# Shaping a nanobody against a Sphingobacteriaceae helix-turn-helix protein

Target helix-turn-helix sequence, possibly one domain of a larger protein: MDNKPHATDVDTYLIEKVKELRTKKGISQAKLALALDVSVGYIGHVESPKDRTKYSLSMLPKLAAALECEYADLLPPI

Starting nanobody: QVQLVESGGGLVQAGGSLRLSCAASGSDVSTGIMGWYRQAPGKQRELVAAIPDDGDTRYADSVKGRFTISRDNAKNTVYLQMNSLKPGDTAVYYCNLLIEEGGSLRYYWGQGTQVTVSS

Co-folded model of the target and the binder:
Amino acid sequence: MDNKPHATDVDTYLIEKVKELRTKKGISQAKLALALDVSVGYIGHVESPKDRTKYSLSMLPKLAAALECEYADLLPPI
Amino acid sequence: QVQLVESGGGLVQAGGSLRLSCAASGSDVSTGIMGWYRQAPGKQRELVAAIPDDGDTRYADSVKGRFTISRDNAKNTVYLQMNSLKPGDTAVYYCNLLIEEGGSLRYYWGQGTQVTVSS
Repeated sequence: MDNKPHATDVDTYLIEKVKELRTKKGISQAKLALALDVSVGYIGHVESPKDRTKYSLSMLPKLAAALECEYADLLPPI
Repeated sequence: QVQLVESGGGLVQAGGSLRLSCAASGSDVSTGIMGWYRQAPGKQRELVAAIPDDGDTRYADSVKGRFTISRDNAKNTVYLQMNSLKPGDTAVYYCNLLIEEGGSLRYYWGQGTQVTVSS
């Protein structure tokens, strides 16, 4: 049975993709927090699946820069 | 509901120029990130250029120095000036908008406009 959940929420996709890329590149929550000028606790809350904390639109350029990727790498494919 | 409408595509000889326009309606796009993506047959859609509200434009390496993105917030419109076109620029070009509405990110696409560059 092929079970493929759709990305139905841009915020959720962004959160999961950031965690995936930072982990793959060995970027700690603390290093990411420094790049975004936020607390490490903020990143921990964003990455917690039960927490409603999200990245803001204004953080997207900083996220792309910190992860050394393009905007498209963090956003749902069409 | 947000609508994005691209125009300005067409057939052009290599070395030529085209200017794409994308008009947005149904929301204030001034705080959003607008951009252009392209998709050639059998390939994944790729970012070409993006322009955030602060004007810190971003370009794919393959178009730097040839393409210029700009926006006119009074007209809710983003433009892509494409110079020195090459056959490899042939694709459907899509306008894109990322905005924050009611505390959530929303991602919108236009219908696409074909650009064909002949040798």

The nanobody covers a hydrophobic surface that includes target V10, L57, L60, Y71 and L75, with charged D11 and K54 alongside. Numbering runs sequentially along each chain, and substitutions are always in the nanobody. All structures and binding outcomes here are computed predictions, with nothing measured.

## CDR3 and the surface around target V10 and L57

In CDR3, the backbone of G103 hydrogen-bonds to target K54. Binder L105 rests against target V10, D11 and L57, and its backbone bonds to D11. How does G103S/L105W stack up against the starting design?

It is predicted to fall far behind, with no reliable binding pose. Tryptophan may be too bulky, but this step cannot separate the two substitutions.

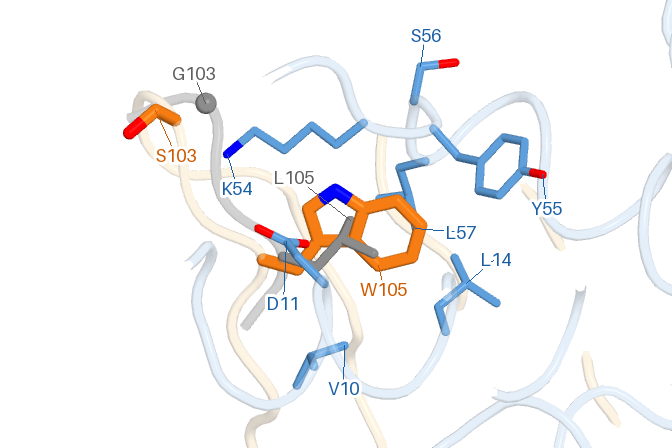
G103S/L105W near target V10, D11, K54 and L57, with old side chains gray, new ones orange and target residues blue. Each close-up shows one of several predicted models, with close polar atoms joined by dashes; the discussion ignores those that don't recur across predictions.

Would L105H alone, replacing that same leucine, hurt the binder's grip?

Yes, predicted binding weakens greatly, and the pose becomes uncertain. A polar ring probably suits target V10 and L57 less well than an aliphatic chain.

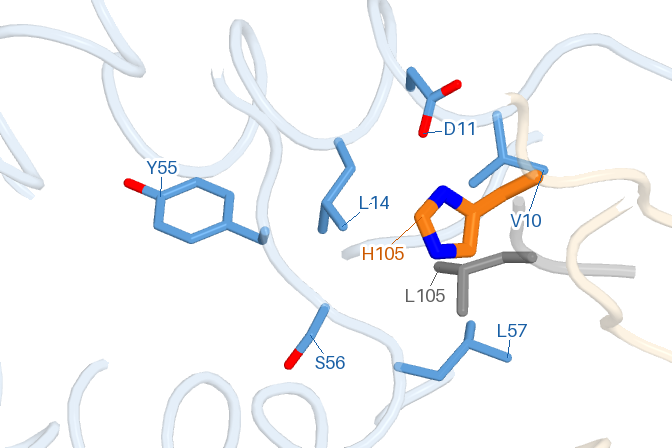
L105H beside target V10, D11 and L57.

Binder Y107 lies against target V10, L75 and P76, sharing V10 with binder L105. Is L105F/Y107E favourable or unfavourable?

It is strongly unfavourable in the prediction, which yields no dependable pose. Either the bulkier ring or a charge on hydrophobic surface could be responsible.

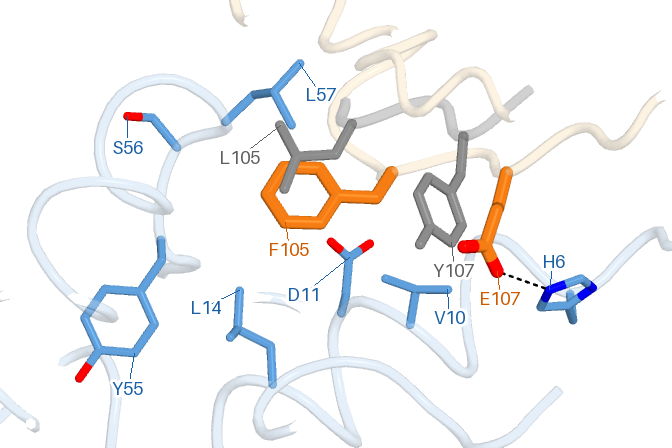
L105F/Y107E with target H6, V10, D11 and L57.

Binder E100 touches target L57 and hydrogen-bonds to its backbone. How does E100F bind compared with the running best?

It is expected to bind far more weakly and cannot be placed reliably. Phenylalanine's side chain cannot make that hydrogen bond, a likely cost.

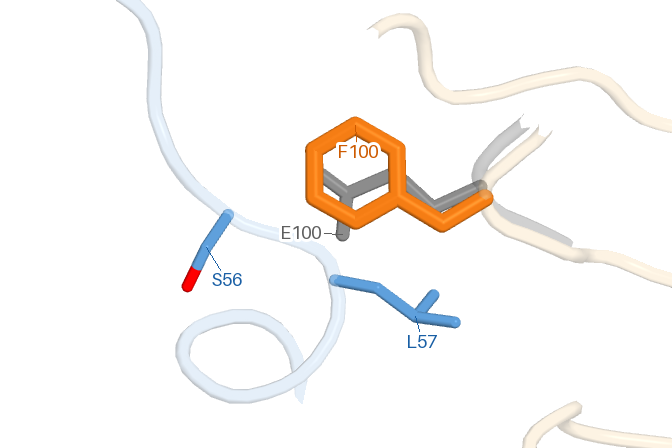
E100F laid onto the earlier pose, beside target S56 and L57.

What does L105F do on its own, replacing the leucine against target V10, D11 and L57?

It severely impairs modelled binding and leaves the pose unresolved. Phenylalanine is also hydrophobic, so leucine's size and branched shape seem to matter.

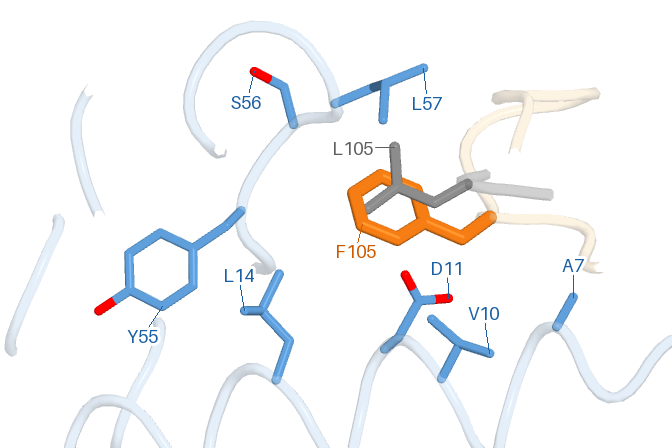
L105F among target V10, D11, L14 and L57.

G32 in CDR1 grazes target L57, while binder Y107 covers target V10, L75 and P76. How does G32N/Y107S stack up against the running best?

It is predicted to fall behind. N32 still only grazes L57, and S107 trades tyrosine's packing for a backbone-to-backbone bond with target T8. Binder Y108 gains contact with target A7, while binder P52 loses target Y71. Lost packing may be the cost, though neither substitution is isolated.

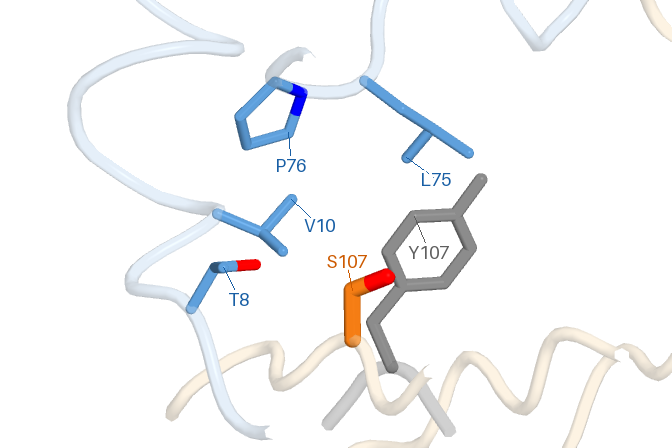
Y107S with target T8, V10, L75 and P76.

Would L105D, at the leucine's contact with target V10, D11 and L57, hurt the grip?

Yes, computed binding drops sharply, and no convincing pose emerges. Aspartate would plausibly forfeit hydrophobic contact and repel target D11.

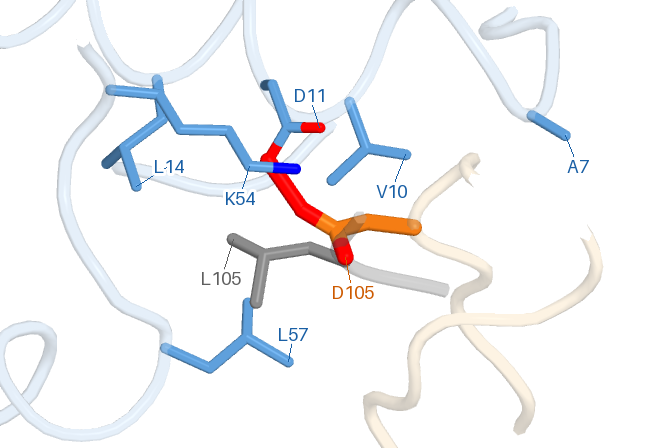
L105D near target V10, D11, K54 and L57.

The running best is still the starting design, with Y107 against target V10, L75 and P76. Is Y107Q favourable or unfavourable?

It is predicted to be favourable and becomes the running best. The pose shifts, and Q107 makes a backbone-to-backbone bond with target T8. S107 makes that bond too, so it cannot alone explain the gain. Glutamine may better suit the shifted pose.

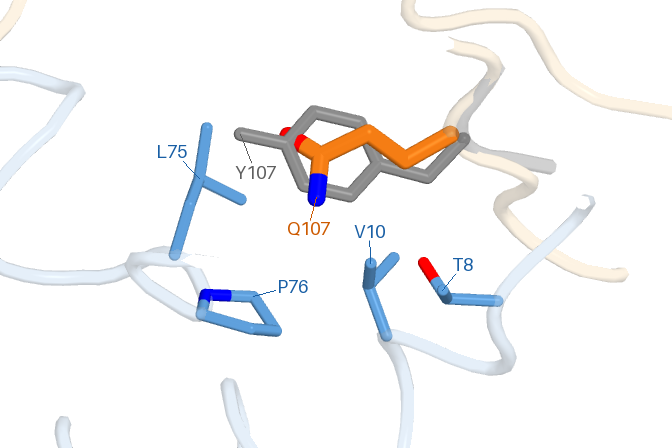
Y107Q, with the old binder laid onto the new pose, near target T8, V10, L75 and P76.

Binder E100 now touches target S56 and L57 and keeps its bond to the L57 backbone, while binder S104 hydrogen-bonds to target K54. How does E100V/S104E bind by comparison?

It is modelled to bind far more weakly. V100 touches L57 without the hydrogen bond, and E104 only brushes target D11 and K54. The two lost bonds probably outweigh a new one from the binder's G103 backbone to K54.

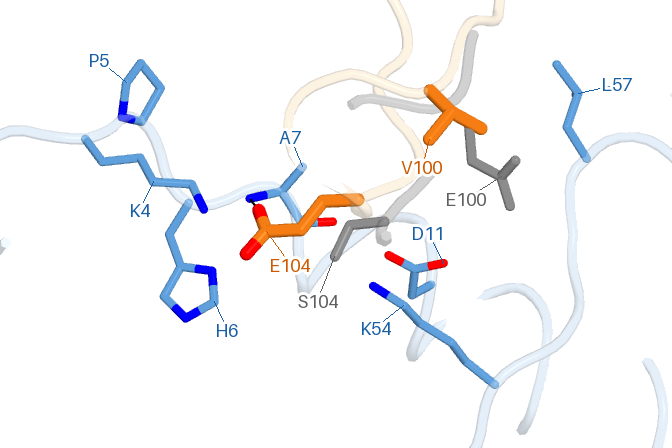
E100V/S104E, with the old binder laid onto the new pose, near target D11, K54 and L57.

## CDR2 and the surface from target S56 to Y71

Binder P52 sits against target Y71, while binder D56 has no steady partner. What does P52L/D56T do to binding?

It enhances predicted binding, and both substitutions join Y107Q in the running best. L52 meets target P61, and T56 makes no lasting contact. Target Y71 gains packing from binder L47 and loses it from binder R58. Leucine's reach may help, though neither substitution is tested alone.

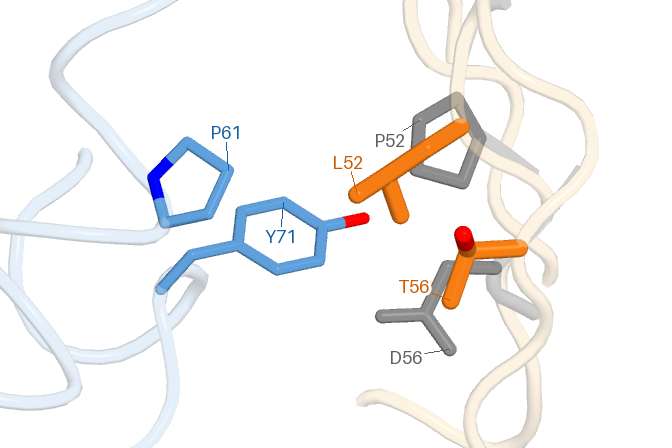
P52L/D56T with target P61 and Y71.

In CDR3, E100 still touches target S56 and bonds to the target's L57 backbone. Would E100Y hurt the grip?

Yes, it is expected to weaken binding. Y100 finds no steady contact, although binder L105 gains a backbone bond with target V10. As with phenylalanine and valine, losing glutamate's hydrogen bond is a plausible cause.

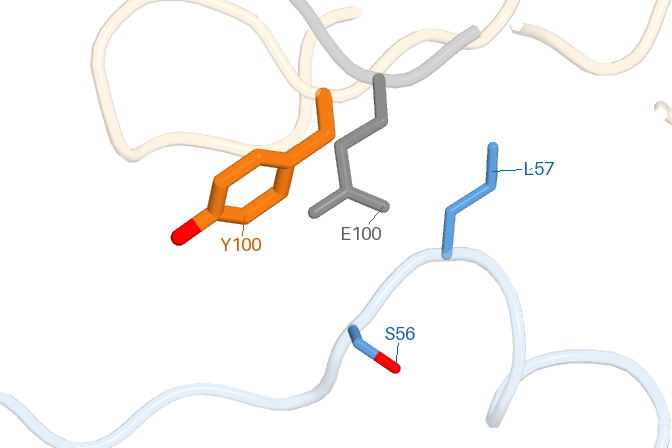
E100Y beside target S56 and L57.

## CDR2 and CDR3 around target E70, Y71 and K54

Binder R58 now forms a salt bridge with target E70, and binder S104 bonds to target K54. Is R58L/S104R favourable or unfavourable?

It is predicted to be unfavourable. L58 leans on target Y71, while R104 only skims target D11 and K54. The new packing apparently fails to repay the lost polar contacts.

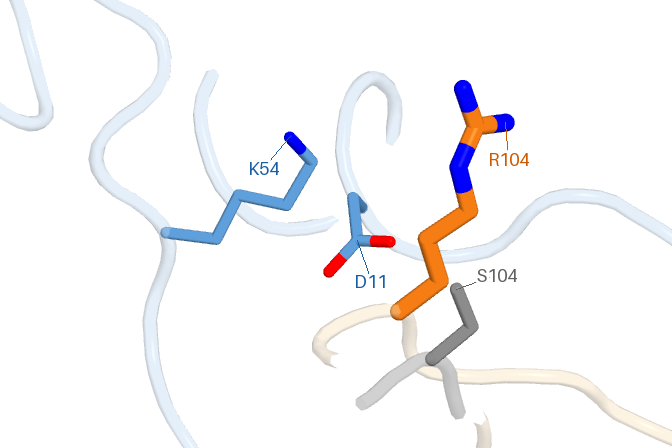
S104R beside target D11 and K54.

How does S104R alone, replacing the serine bonded to target K54, compare with the running best?

It is modelled to bind about equally and is not kept. R104 packs and forms a salt bridge with target D9, and binder L105 and W109 gain backbone bonds with target V10 and H6, respectively. These may merely offset the lost bond. The comparison points to R58L as the previous step's liability.

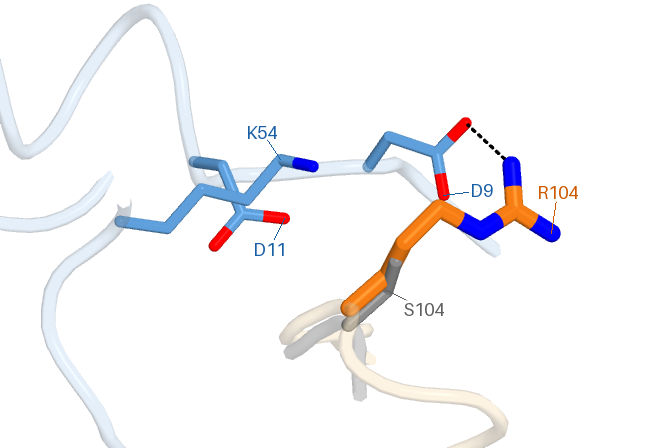
S104R with target D9, D11 and K54.

What does R58K/S104D do, again replacing the partners of target E70 and K54?

It leaves predicted binding roughly unchanged, so the running best stands. K58 gives up the E70 bridge and lies against target Y71. D104 touches target T8 and forms a salt bridge with K54, but sits near the target's like-charged D11. Binder L105 gains contact with D11, and binder R106 with T8. Gains and losses may cancel.

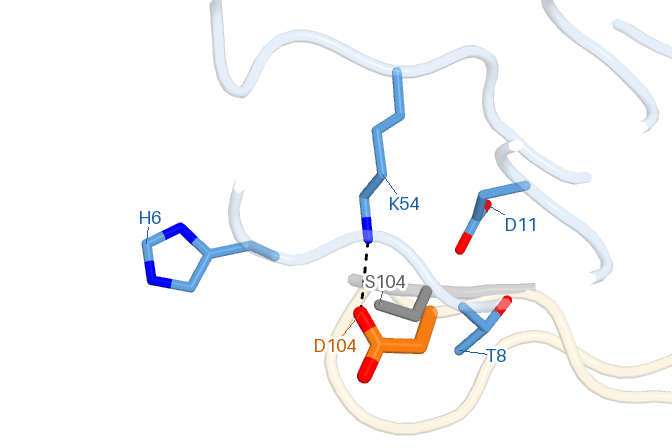
S104D among target H6, T8, D11 and K54.

Binder A50 touches target Y71, while binder L105 contacts target V10 and L57 and bonds to D11 through its backbone. What does A50F/L105H do to binding?

It greatly impairs computed binding, leaving no trustworthy pose. L105H does the same on its own in the starting design, so little can be inferred about A50F.

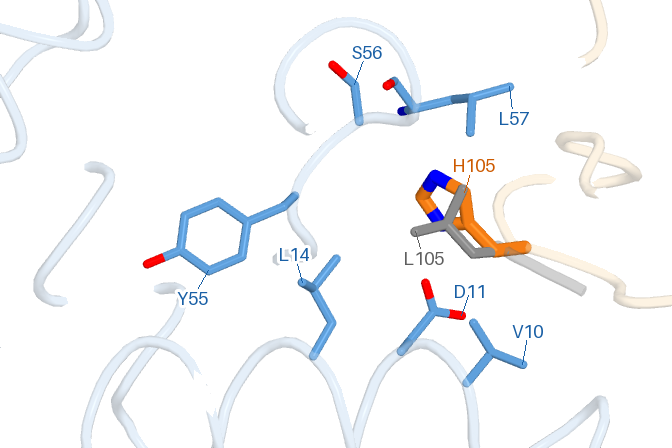
L105H near target V10, D11, L14 and L57.

D53 in CDR2 has no steady target contact, and binder S104 still bonds to target K54. How does D53S/S104R stack up against the running best?

It comes out ahead in the prediction, and both substitutions are kept. S53 also lacks a steady partner. R104 forms a salt bridge with target D9 despite lying near the target's positive K54, and binder L105 gains packing against target D11. Since S104R alone is neutral, D53S appears to contribute, by itself or with the arginine. The contacts do not explain how.

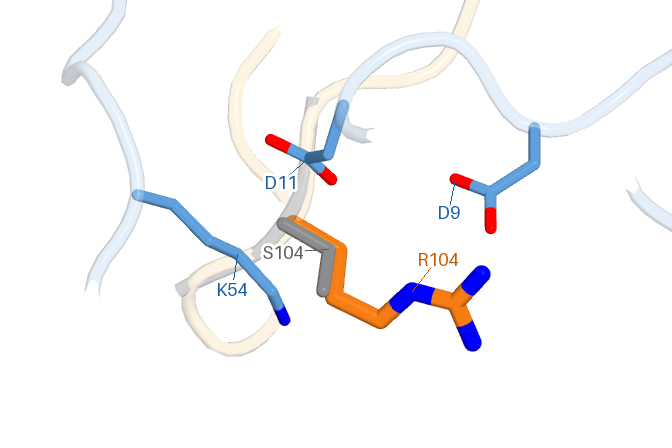
S104R beside target D9, D11 and K54.

## The whole interface

The best design overall carries P52L/D53S/D56T/S104R/Y107Q. It has a confidently modelled interface and is predicted to bind far better than the starting nanobody.

Its sequence: QVQLVESGGGLVQAGGSLRLSCAASGSDVSTGIMGWYRQAPGKQRELVAAILSDGTTRYADSVKGRFTISRDNAKNTVYLQMNSLKPGDTAVYYCNLLIEEGGRLRQYWGQGTQVTVSS

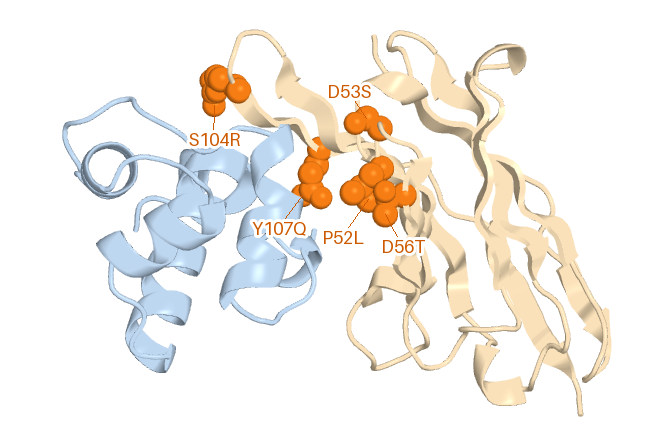
The final complex, with the target pale blue, the binder pale orange and side chains that differ from the start as orange spheres.

The predictions favour a hydrophobic centre edged with polar contacts. Binder I33, L47 and A50 gather around target Y71, binder L98 spans target L57 and L75, and framework Y37 and W109 meet target A72 and I78, respectively. None of these binder positions is tested individually.

The clearest preferences lie in CDR3. Position 105 favours leucine against target V10, D11 and L57, and position 100 favours glutamate bonded to the L57 backbone. Glutamine is preferred over tyrosine at 107, where it ends up bonded to the backbone of target P76. Position 104 accepts serine, arginine or, alongside R58K, aspartate, which can each pair with target K54 or D9.

In CDR2, the predictions favour L52 against target P61 and small neutral residues at 53 and 56, although each arrives in a paired substitution. They argue against aromatic or acidic residues at 105, aromatic residues at 100, leucine at 58, and the pairs E100V/S104E and G32N/Y107S.